Editing a nanobody against a Luteimonas DUF2188 protein

The target, a DUF2188 domain-containing protein from Luteimonas (possibly one domain of it): MSRELIEIEAVGDGWLVRSGDACQVFVTKFQAIEQAYMLATRRYVQTGCPTGVQVPVSGSGPVIVGTCG

The starting binder, a nanobody: QVQLVETGGGLVQAGGSLRLSCAASGNTSSINIMGWYRQAPGKQRELVAAIYSTGAADYADSVQGRFTISRDNAKNAVYLQMNSLTPEDTAVYFCNAVIWRAGRPPGLYHYWGQGTQVTVSS

This is the structural model for those sequences.
């Protein structure tokens, strides 16, 4: 079973969190991370599929910052 | 529950350095993010630096190049090396840990220290 990642992207005015076809934009990176954790947790509880959250970090590119499952 | 204890604050002259330490205790397995925030008089608490379990770090623009965050995952500790300090760095510095728990109840948990005062005199 592969891990489903909730991916955060830097966009012009903020931070984008995608979940399926839906997306939300947050003013701060930590708001986006918190929402992504909530989505990843909910998905894991509902389906049993391992999940995680990926965030861009300056100079390092994307990193996985947490997993569930 | 997680408890965070900050040390290393104090009074320093402009241009000087300080090193802050924060140790997490209690139910600390798999802390996902640790970081430092600061709050100056009359201002909102702001992020200074955050470090992820991979060792990757984010910094506020105002401290980039002067401050370095580091993490000891085995000890659940985080450190902030603060160089080239200016009076504008005067604030209470708070350690933060973020734990993602998949268990009962599932959720994202933030833990904060009580803060350590850093005062930079001109």
């Amino acid at each position: 079973m592969s891990r489903e990642l909730i991916e955060i992207e830097a966009v012009g005015d903020g931070w984008l969190v995608r979940s399926g076809d839906a997306c939300q934009v947050f003013v701060t990176k930590f708001q986006a991370i918190e929402q992504a954790y909530m989505l990843a947790t909910r998905r894991y509880v509902q389906t049993g599929c391992p999940t995680g959250v990926q965030v861009p970090v300056s100079g390092s590119g994307p990193v996985i910052v947490g997993t569930c499952g | 529950q997680v408890q965070l204890v900050e040390t290393g604050g104090g009074l320093v002259q402009a241009g000087g350095s300080l090193r802050l330490s924060c140790a997490a205790s209690g139910n600390t397995s798999s802390i996902n993010i640790m970081g430092w925030y600061r709050q100056a008089p009359g201002k909102q608490r702001e992020l200074v630096a955050a470090i992820y379990s991979t060792g990757a770090a984010d910094y506020a623009d105002s401290v980039q190049g002067r401050f370095t965050i580091s993490r000891d995952n085995a000890k659940n500790a985080v450190y902030l090396q603060m160089n080239s300090l200016t009076p504008e760095d005067t604030a209470v510095y708070f350690c933060n840990a973020v734990i993602w728990r998949a268990g009962r109840p599932p959720g994202l948990y933030h833990y904060w220290g009580q803060g350590t005062q850093v005062t930079v005199s001109s």

The site combines a helical face of the target, including Lys29, Phe30, Glu34, Tyr37 and Thr41, with strands that carry Val55, Val57 and the stretch from Val65 to Cys68. The binder meets it with all three of its CDR loops. Numbering is sequential along each chain and follows no antibody scheme. Every structure and every effect on binding here is a computed judgement of a modelled interface, never a measurement. Each round edits the baseline, the best binder so far.

Round 1 makes Asp58Asn/Leu108Ala on the binder, and predicted binding is down against the baseline. Asp58 in CDR2 forms a salt bridge with the target's Lys29, while Leu108 in CDR3 rests against the target's Glu34 and Tyr37. The variant has no reliable pose. Losing the charge or losing the bulk could be responsible.

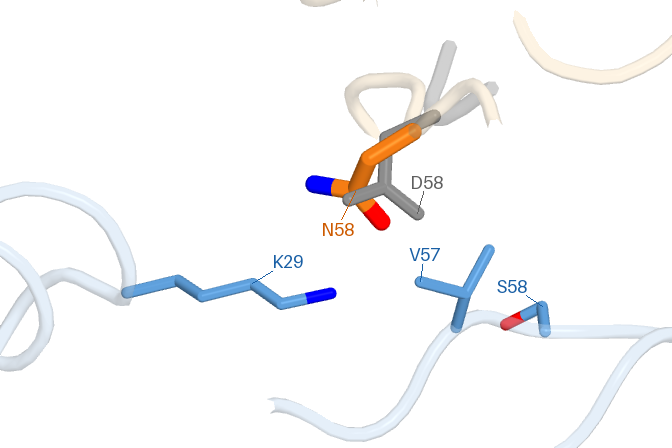
Asp58Asn near target Lys29 and Val57, with the old side chain gray, the new one orange and target residues blue. Here and below, any dashes link polar atoms that lie close in one sampled model; the text counts only contacts that most of the models share.

In round 2, for the Pro106Leu/Gly107Ser/Leu108Tyr variant, binding probably deteriorates. In the baseline, Pro106 grazes the target's Thr41, Gly107 has no lasting contact, and Leu108 does the packing. The variant cannot be placed with confidence. Replacing proline and glycine together may reshape CDR3, so the tyrosine cannot be judged alone.

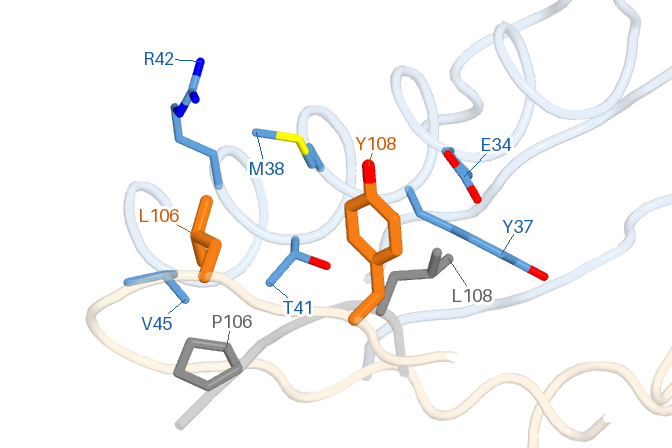
Leu108Tyr and Pro106Leu beside target Glu34, Tyr37, Thr41 and Val45.

Round 3 modifies the binder through Trp100Tyr/Pro106Ala/Leu108Phe, and its predicted affinity rises sharply. The pose shifts. Trp100 had spread across the target's Tyr37, Gly66, Thr67, Cys68 and their neighbours and hydrogen-bonded to Thr41, whereas Tyr100 keeps only Cys68. Phe108 takes over much of that surface, covering Tyr37 and Gly66 to Cys68, and Ala106 brushes Thr41 and Val45. In CDR1, the binder's Asn32 and Ile33 gain packing on the target's Val65. A flat ring reaching from 108 may seat the binder better, though no edit is isolated. All three enter the baseline.

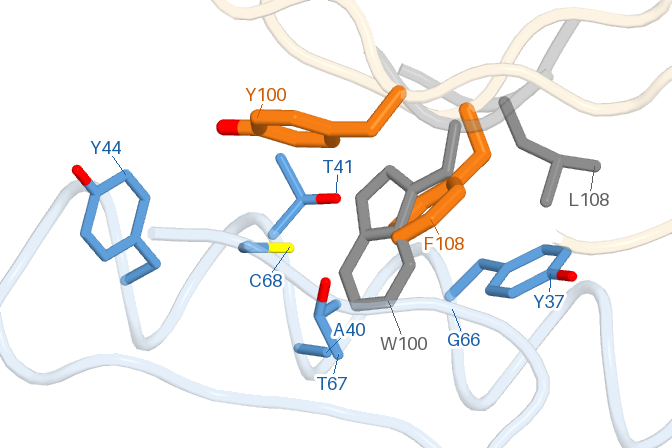
Trp100Tyr and Leu108Phe among target Tyr37, Thr41 and Gly66 to Cys68.

In round 4, with Ala50Phe/Ala56Leu/Tyr100Asn, the binder is predicted to bind far less tightly. In CDR2, Phe50 retains alanine's contact with the target's Phe30 and adds the target's Ile33, while Leu56 stays on Val57. Asn100 trades packing on Cys68 for a hydrogen bond to the Thr67 backbone. The binder's Asn32, Ile33 and Tyr52 each lose a strand contact, suggesting that the added bulk may push it off the strands.

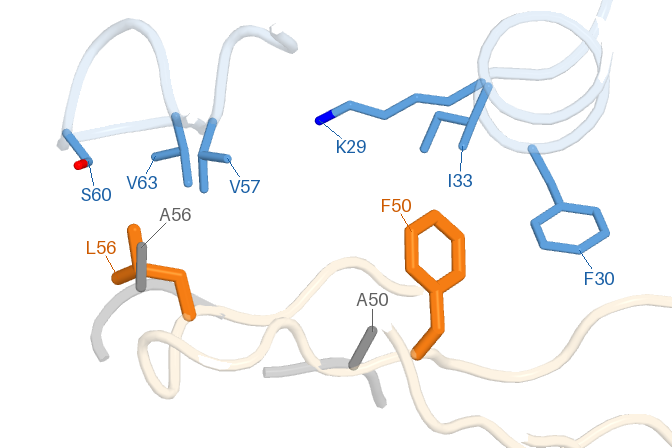
Ala56Leu and Ala50Phe facing target Phe30, Ile33 and Val57.

Round 5 brings Ile33Val/Ala57Thr, and computed binding is far below the baseline. The binder's Ile33 packs against the target's Val65, and its Ala57 only skims the target's Val57. No trustworthy pose emerges. Valine may be too short for the CDR1 contact, though the threonine could also be at fault.

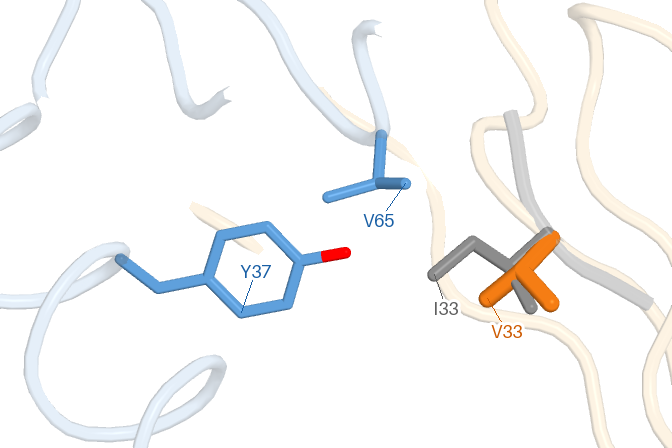
Ile33Val, overlaid on the baseline's pose, near target Tyr37 and Val65.

For the Val98Leu/Tyr100Trp/Phe108Leu variant of round 6, binding probably deteriorates a great deal. Position 98 in CDR3 moves from the target's Tyr37 to Phe30. Trp100 recovers its hydrogen bond to Thr41, but Leu108 retreats to Glu34 and Tyr37, and CDR1 loses its packing on Val65 and Gly66. This largely restores the starting arrangement, and tryptophan's broad contacts apparently do not make up for what is lost.

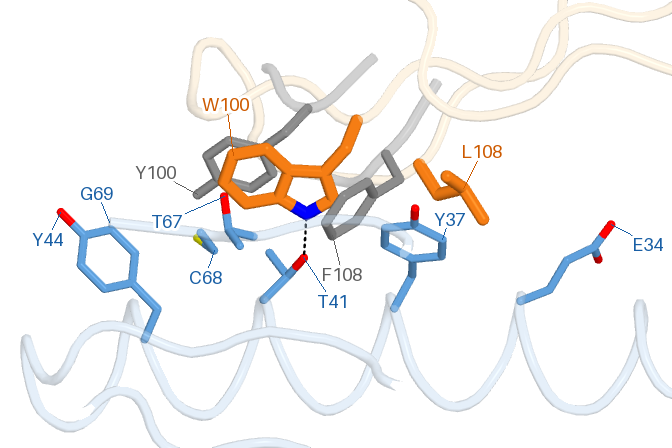
Tyr100Trp and Phe108Leu with target Glu34, Tyr37, Thr41 and Cys68.

In round 7 the binder receives Tyr52Phe/Gly107Phe/Phe108Trp, and its expected affinity falls steeply. The baseline's Tyr52 lies on the target's Val57, Val63 and Val65, Gly107 just reaches Thr41, and Phe108 bridges helix and strand. The variant's pose is uncertain. Two enlarged neighbours may crowd CDR3, but the missing hydroxyl at 52 is another candidate.

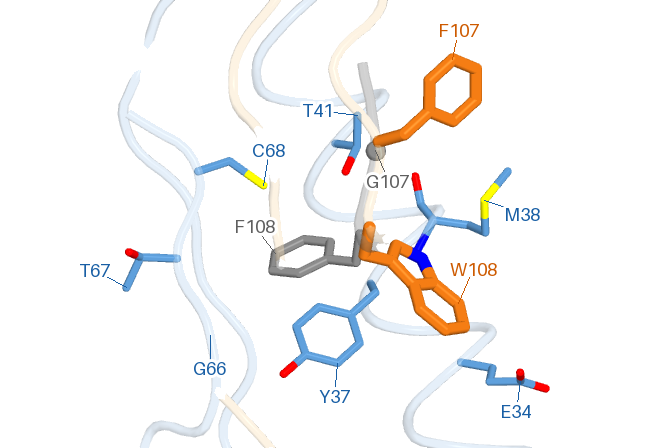
Phe108Trp and Gly107Phe near target Tyr37, Thr41 and Gly66 to Cys68.

With Val98Pro/Tyr100His in round 8, the modelled binder appears to hold the target more tightly. Pro98 keeps valine's contact with the target's Tyr37, and His100 extends from Cys68 to Thr41 and Tyr44. The binder's Thr54 gains packing on Val63 and its His110 on Glu34, although its Ile33 leaves Val65 and Asp58 loses packing on Lys29. Proline may steady the loop, and the compact, polar histidine ring may suit the threonine and tyrosine beside it. Both edits are carried forward.

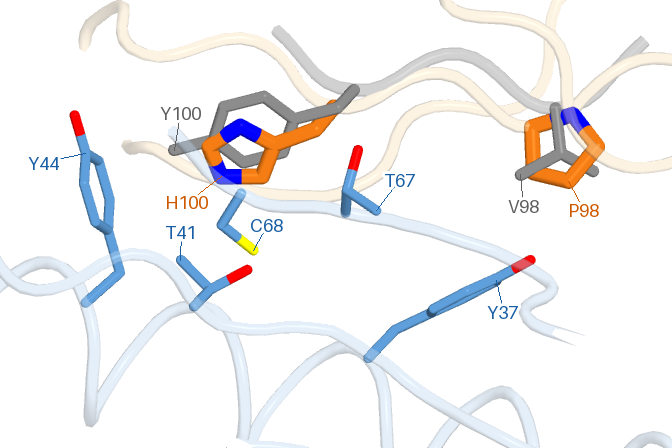
Tyr100His and Val98Pro beside target Tyr37, Thr41, Tyr44 and Cys68.

Round 9 makes Thr54Ser alone, and predicted binding is down by a wide margin. Thr54 in CDR2 hydrogen-bonds to the target's Ser60 and packs against Val63. With serine, no dependable pose is found. Since the hydroxyl remains, the methyl group seems to matter, perhaps by touching Val63 and orienting the hydrogen bond.

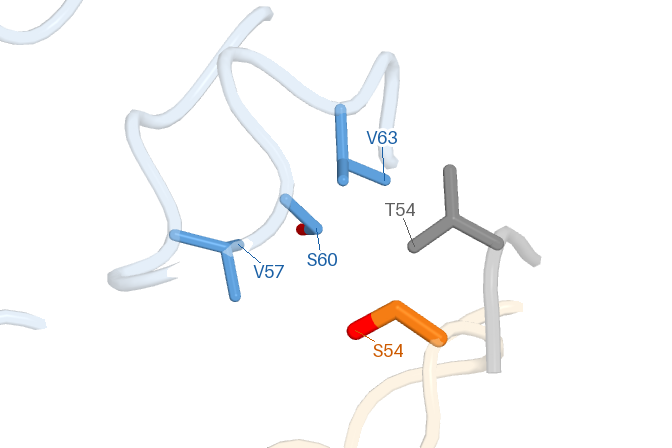
Thr54Ser next to target Val57, Ser60 and Val63.

In round 10, for Ile99Pro/Phe108Leu/His110Tyr, binding probably becomes much weaker. The pose shifts, and Pro99 grazes the target's Thr67 where isoleucine had no regular partner. Leu108 holds only Tyr37, letting go of the strand, and Tyr110 loses histidine's hydrogen bond and packing with Glu34. The binder's own Tyr37 picks up a hydrogen bond to Glu34 and CDR1 rearranges, apparently without repaying those CDR3 losses.

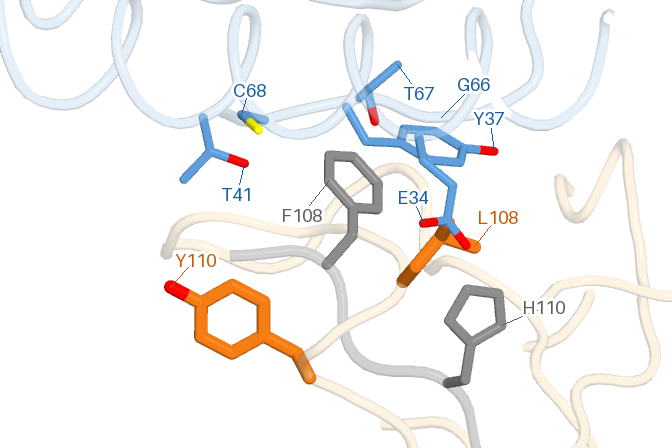
Phe108Leu and His110Tyr with target Glu34, Tyr37 and Gly66 to Cys68.

Round 11 changes the binder through Phe108Ile, and its computed affinity drops heavily. Ile108 reaches the same target residues as phenylalanine, Tyr37 and Gly66 to Cys68, and adds a backbone hydrogen bond to Thr41. The binder gains contacts elsewhere too, while its Asn32 slips off Gly66. The contacts alone do not explain so large a drop. A branched side chain may simply fit this surface less closely than phenylalanine's ring.

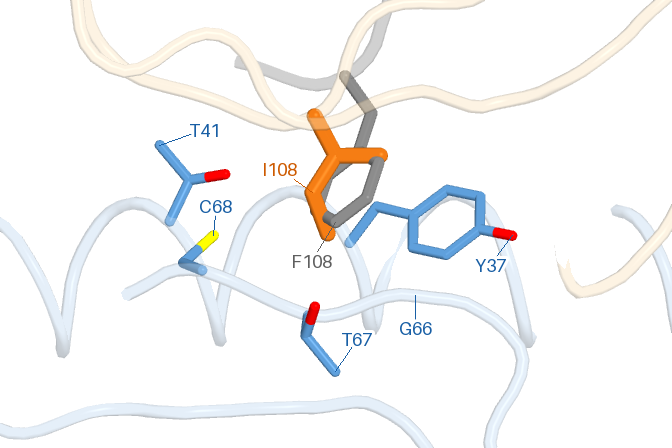
Phe108Ile against target Tyr37, Thr41 and Gly66 to Cys68.

With Ala50Val/Pro98Phe/Gly107His in round 12, the binder is expected to bind much less tightly. In the baseline, Ala50 sits against the target's Phe30, Pro98 against Tyr37 and Gly107 close to Thr41. All three grow, and the variant settles into no convincing pose. Crowding is plausible, but cannot be assigned to one position.

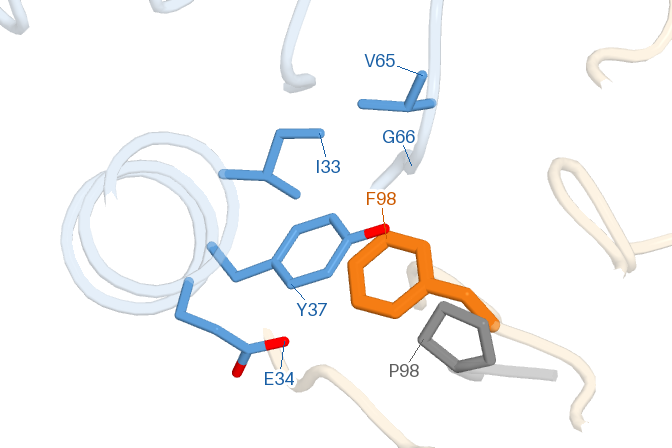
Pro98Phe, overlaid on the baseline's pose, near target Glu34, Tyr37 and Val65.

Round 13 introduces Asn32His/His110Ile, and predicted binding is far down on the baseline. His32 preserves asparagine's packing on the target's Val65 and Gly66 and adds a hydrogen bond to Thr67. Ile110, however, hardly reaches Glu34 and has no side-chain donor for its carboxylate. Losing that hydrogen bond is the likelier cause, and it echoes round 10.

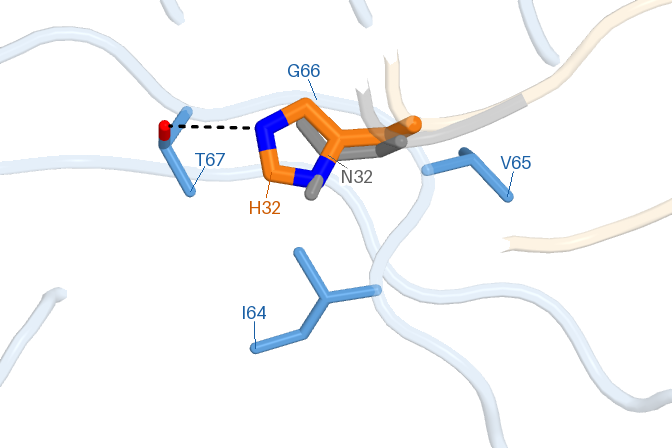
Asn32His alongside target Ile64 to Thr67.

For the Ala106Asn variant of round 14, binding probably suffers badly. Alanine lightly touches the target's Thr41 and Val45, whereas asparagine presses against both, and the binder's Asn32 loses Gly66. More contact need not help: a polar amide beside valine may give up water without gaining a hydrogen bond.

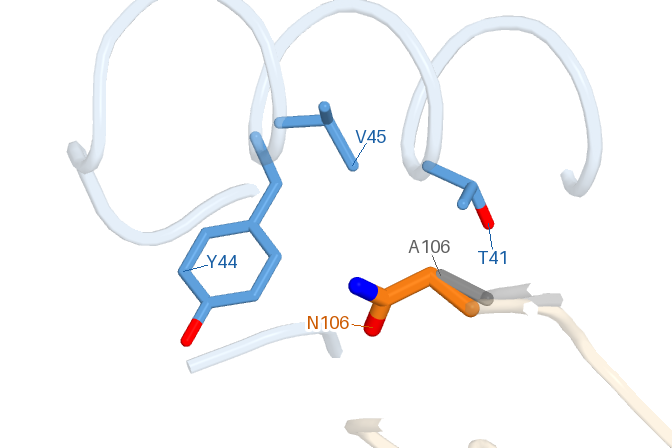
Ala106Asn near target Thr41, Tyr44 and Val45.

In round 15 the edit is Ile33Leu, and the binder's predicted affinity rises. In this baseline Ile33 leans on the target's Phe30. Leu33 packs on Val65 instead, and the binder's Asn32 gains Ile64. Leucine is the same size but branches farther from the backbone, which may let CDR1 lie more snugly along the strand. The edit joins the baseline.

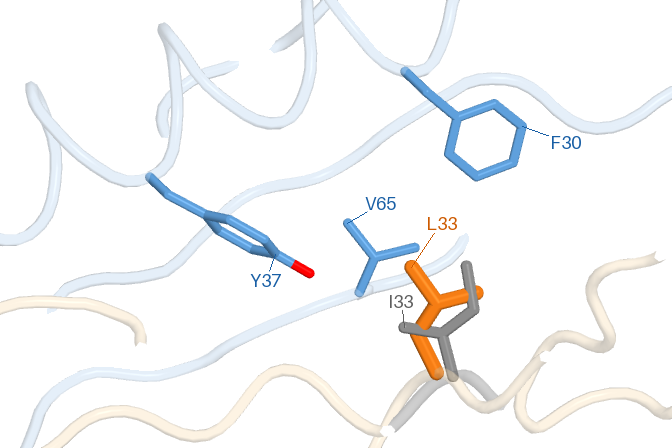
Ile33Leu among target Phe30, Tyr37 and Val65.

With Tyr52Lys in round 16, the binder appears, in the prediction, to bind far less tightly. Tyr52 covers the target's Val57 and Val65, and the lysine variant has no credible pose. A flexible, charged side chain is probably a poor substitute for a ring on this hydrophobic patch.

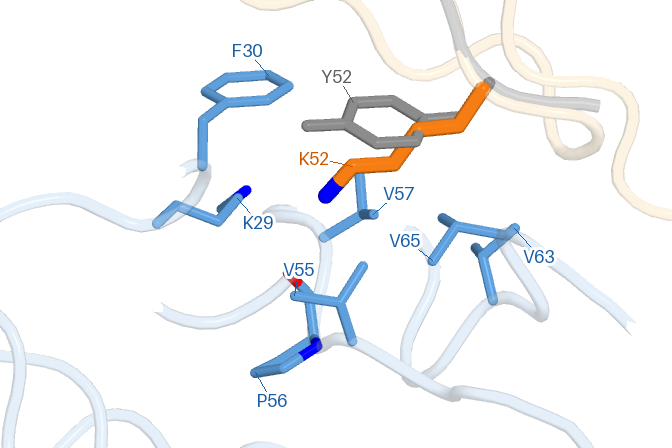
Tyr52Lys, overlaid on the baseline's pose, near target Val55, Val57, Val63 and Val65.

Round 17 makes Leu33Val/Gly107Glu, and computed binding is sharply down. The edits shorten the side chain that meets the target's Val65 and put a charge where glycine skirts Thr41. The pose is again unresolved. Valine at 33 and replacements of Gly107 lose whenever they appear, but always alongside other edits, so neither is singled out.

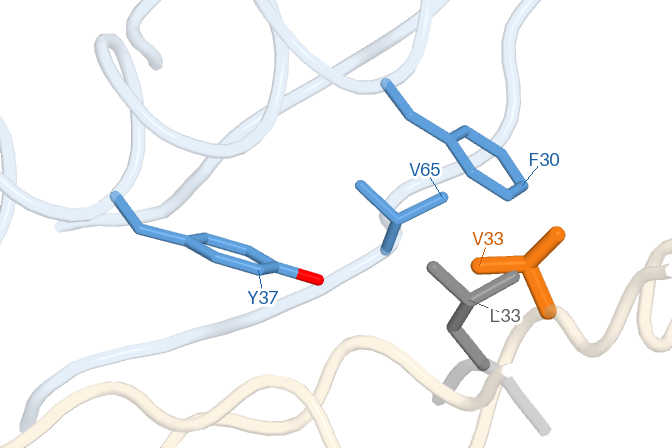
Leu33Val with target Phe30, Tyr37 and Val65.

The best design overall comes from round 15 and carries Ile33Leu/Val98Pro/Trp100His/Pro106Ala/Leu108Phe. It has a confidently modelled interface and is predicted to bind far better than the start.

Its sequence: QVQLVETGGGLVQAGGSLRLSCAASGNTSSINLMGWYRQAPGKQRELVAAIYSTGAADYADSVQGRFTISRDNAKNAVYLQMNSLTPEDTAVYFCNAPIHRAGRPAGFYHYWGQGTQVTVSS

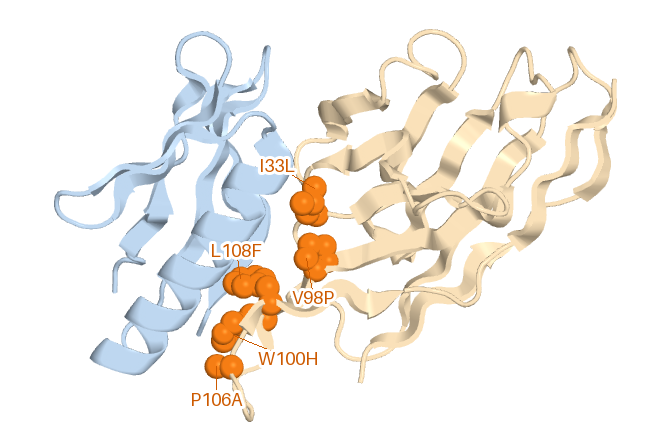
The final complex, with the target pale blue, the binder pale orange and the side chains that differ from the start as orange spheres.

The predictions favor a binder that holds the target's helix and strands together. In CDR3, that means phenylalanine at 108, spanning the target's Tyr37 and Gly66 to Cys68, where even isoleucine does much worse. It is supported by Pro98 on Tyr37, a compact ring at 100 against Thr41, Tyr44 and Cys68, and histidine at 110 hydrogen-bonding to Glu34, although these are tested only in combinations.

Along the target's strands, the predictions favor leucine at binder position 33 on Val65, Asn32 lying along Ile64 to Gly66, tyrosine at 52 over Val57 and Val65, and threonine at 54 beside Val63. The binder's Leu47 and Ala50 meet the target's Phe30, and its Asp58 pairs with Lys29.

The clearest things to avoid are lysine at 52, serine at 54, asparagine at 106 and isoleucine at 108, each predicted to weaken binding greatly on its own. With less certainty, the predictions also discourage valine at 33, larger residues at 50 and 107, and giving up the charge at 58.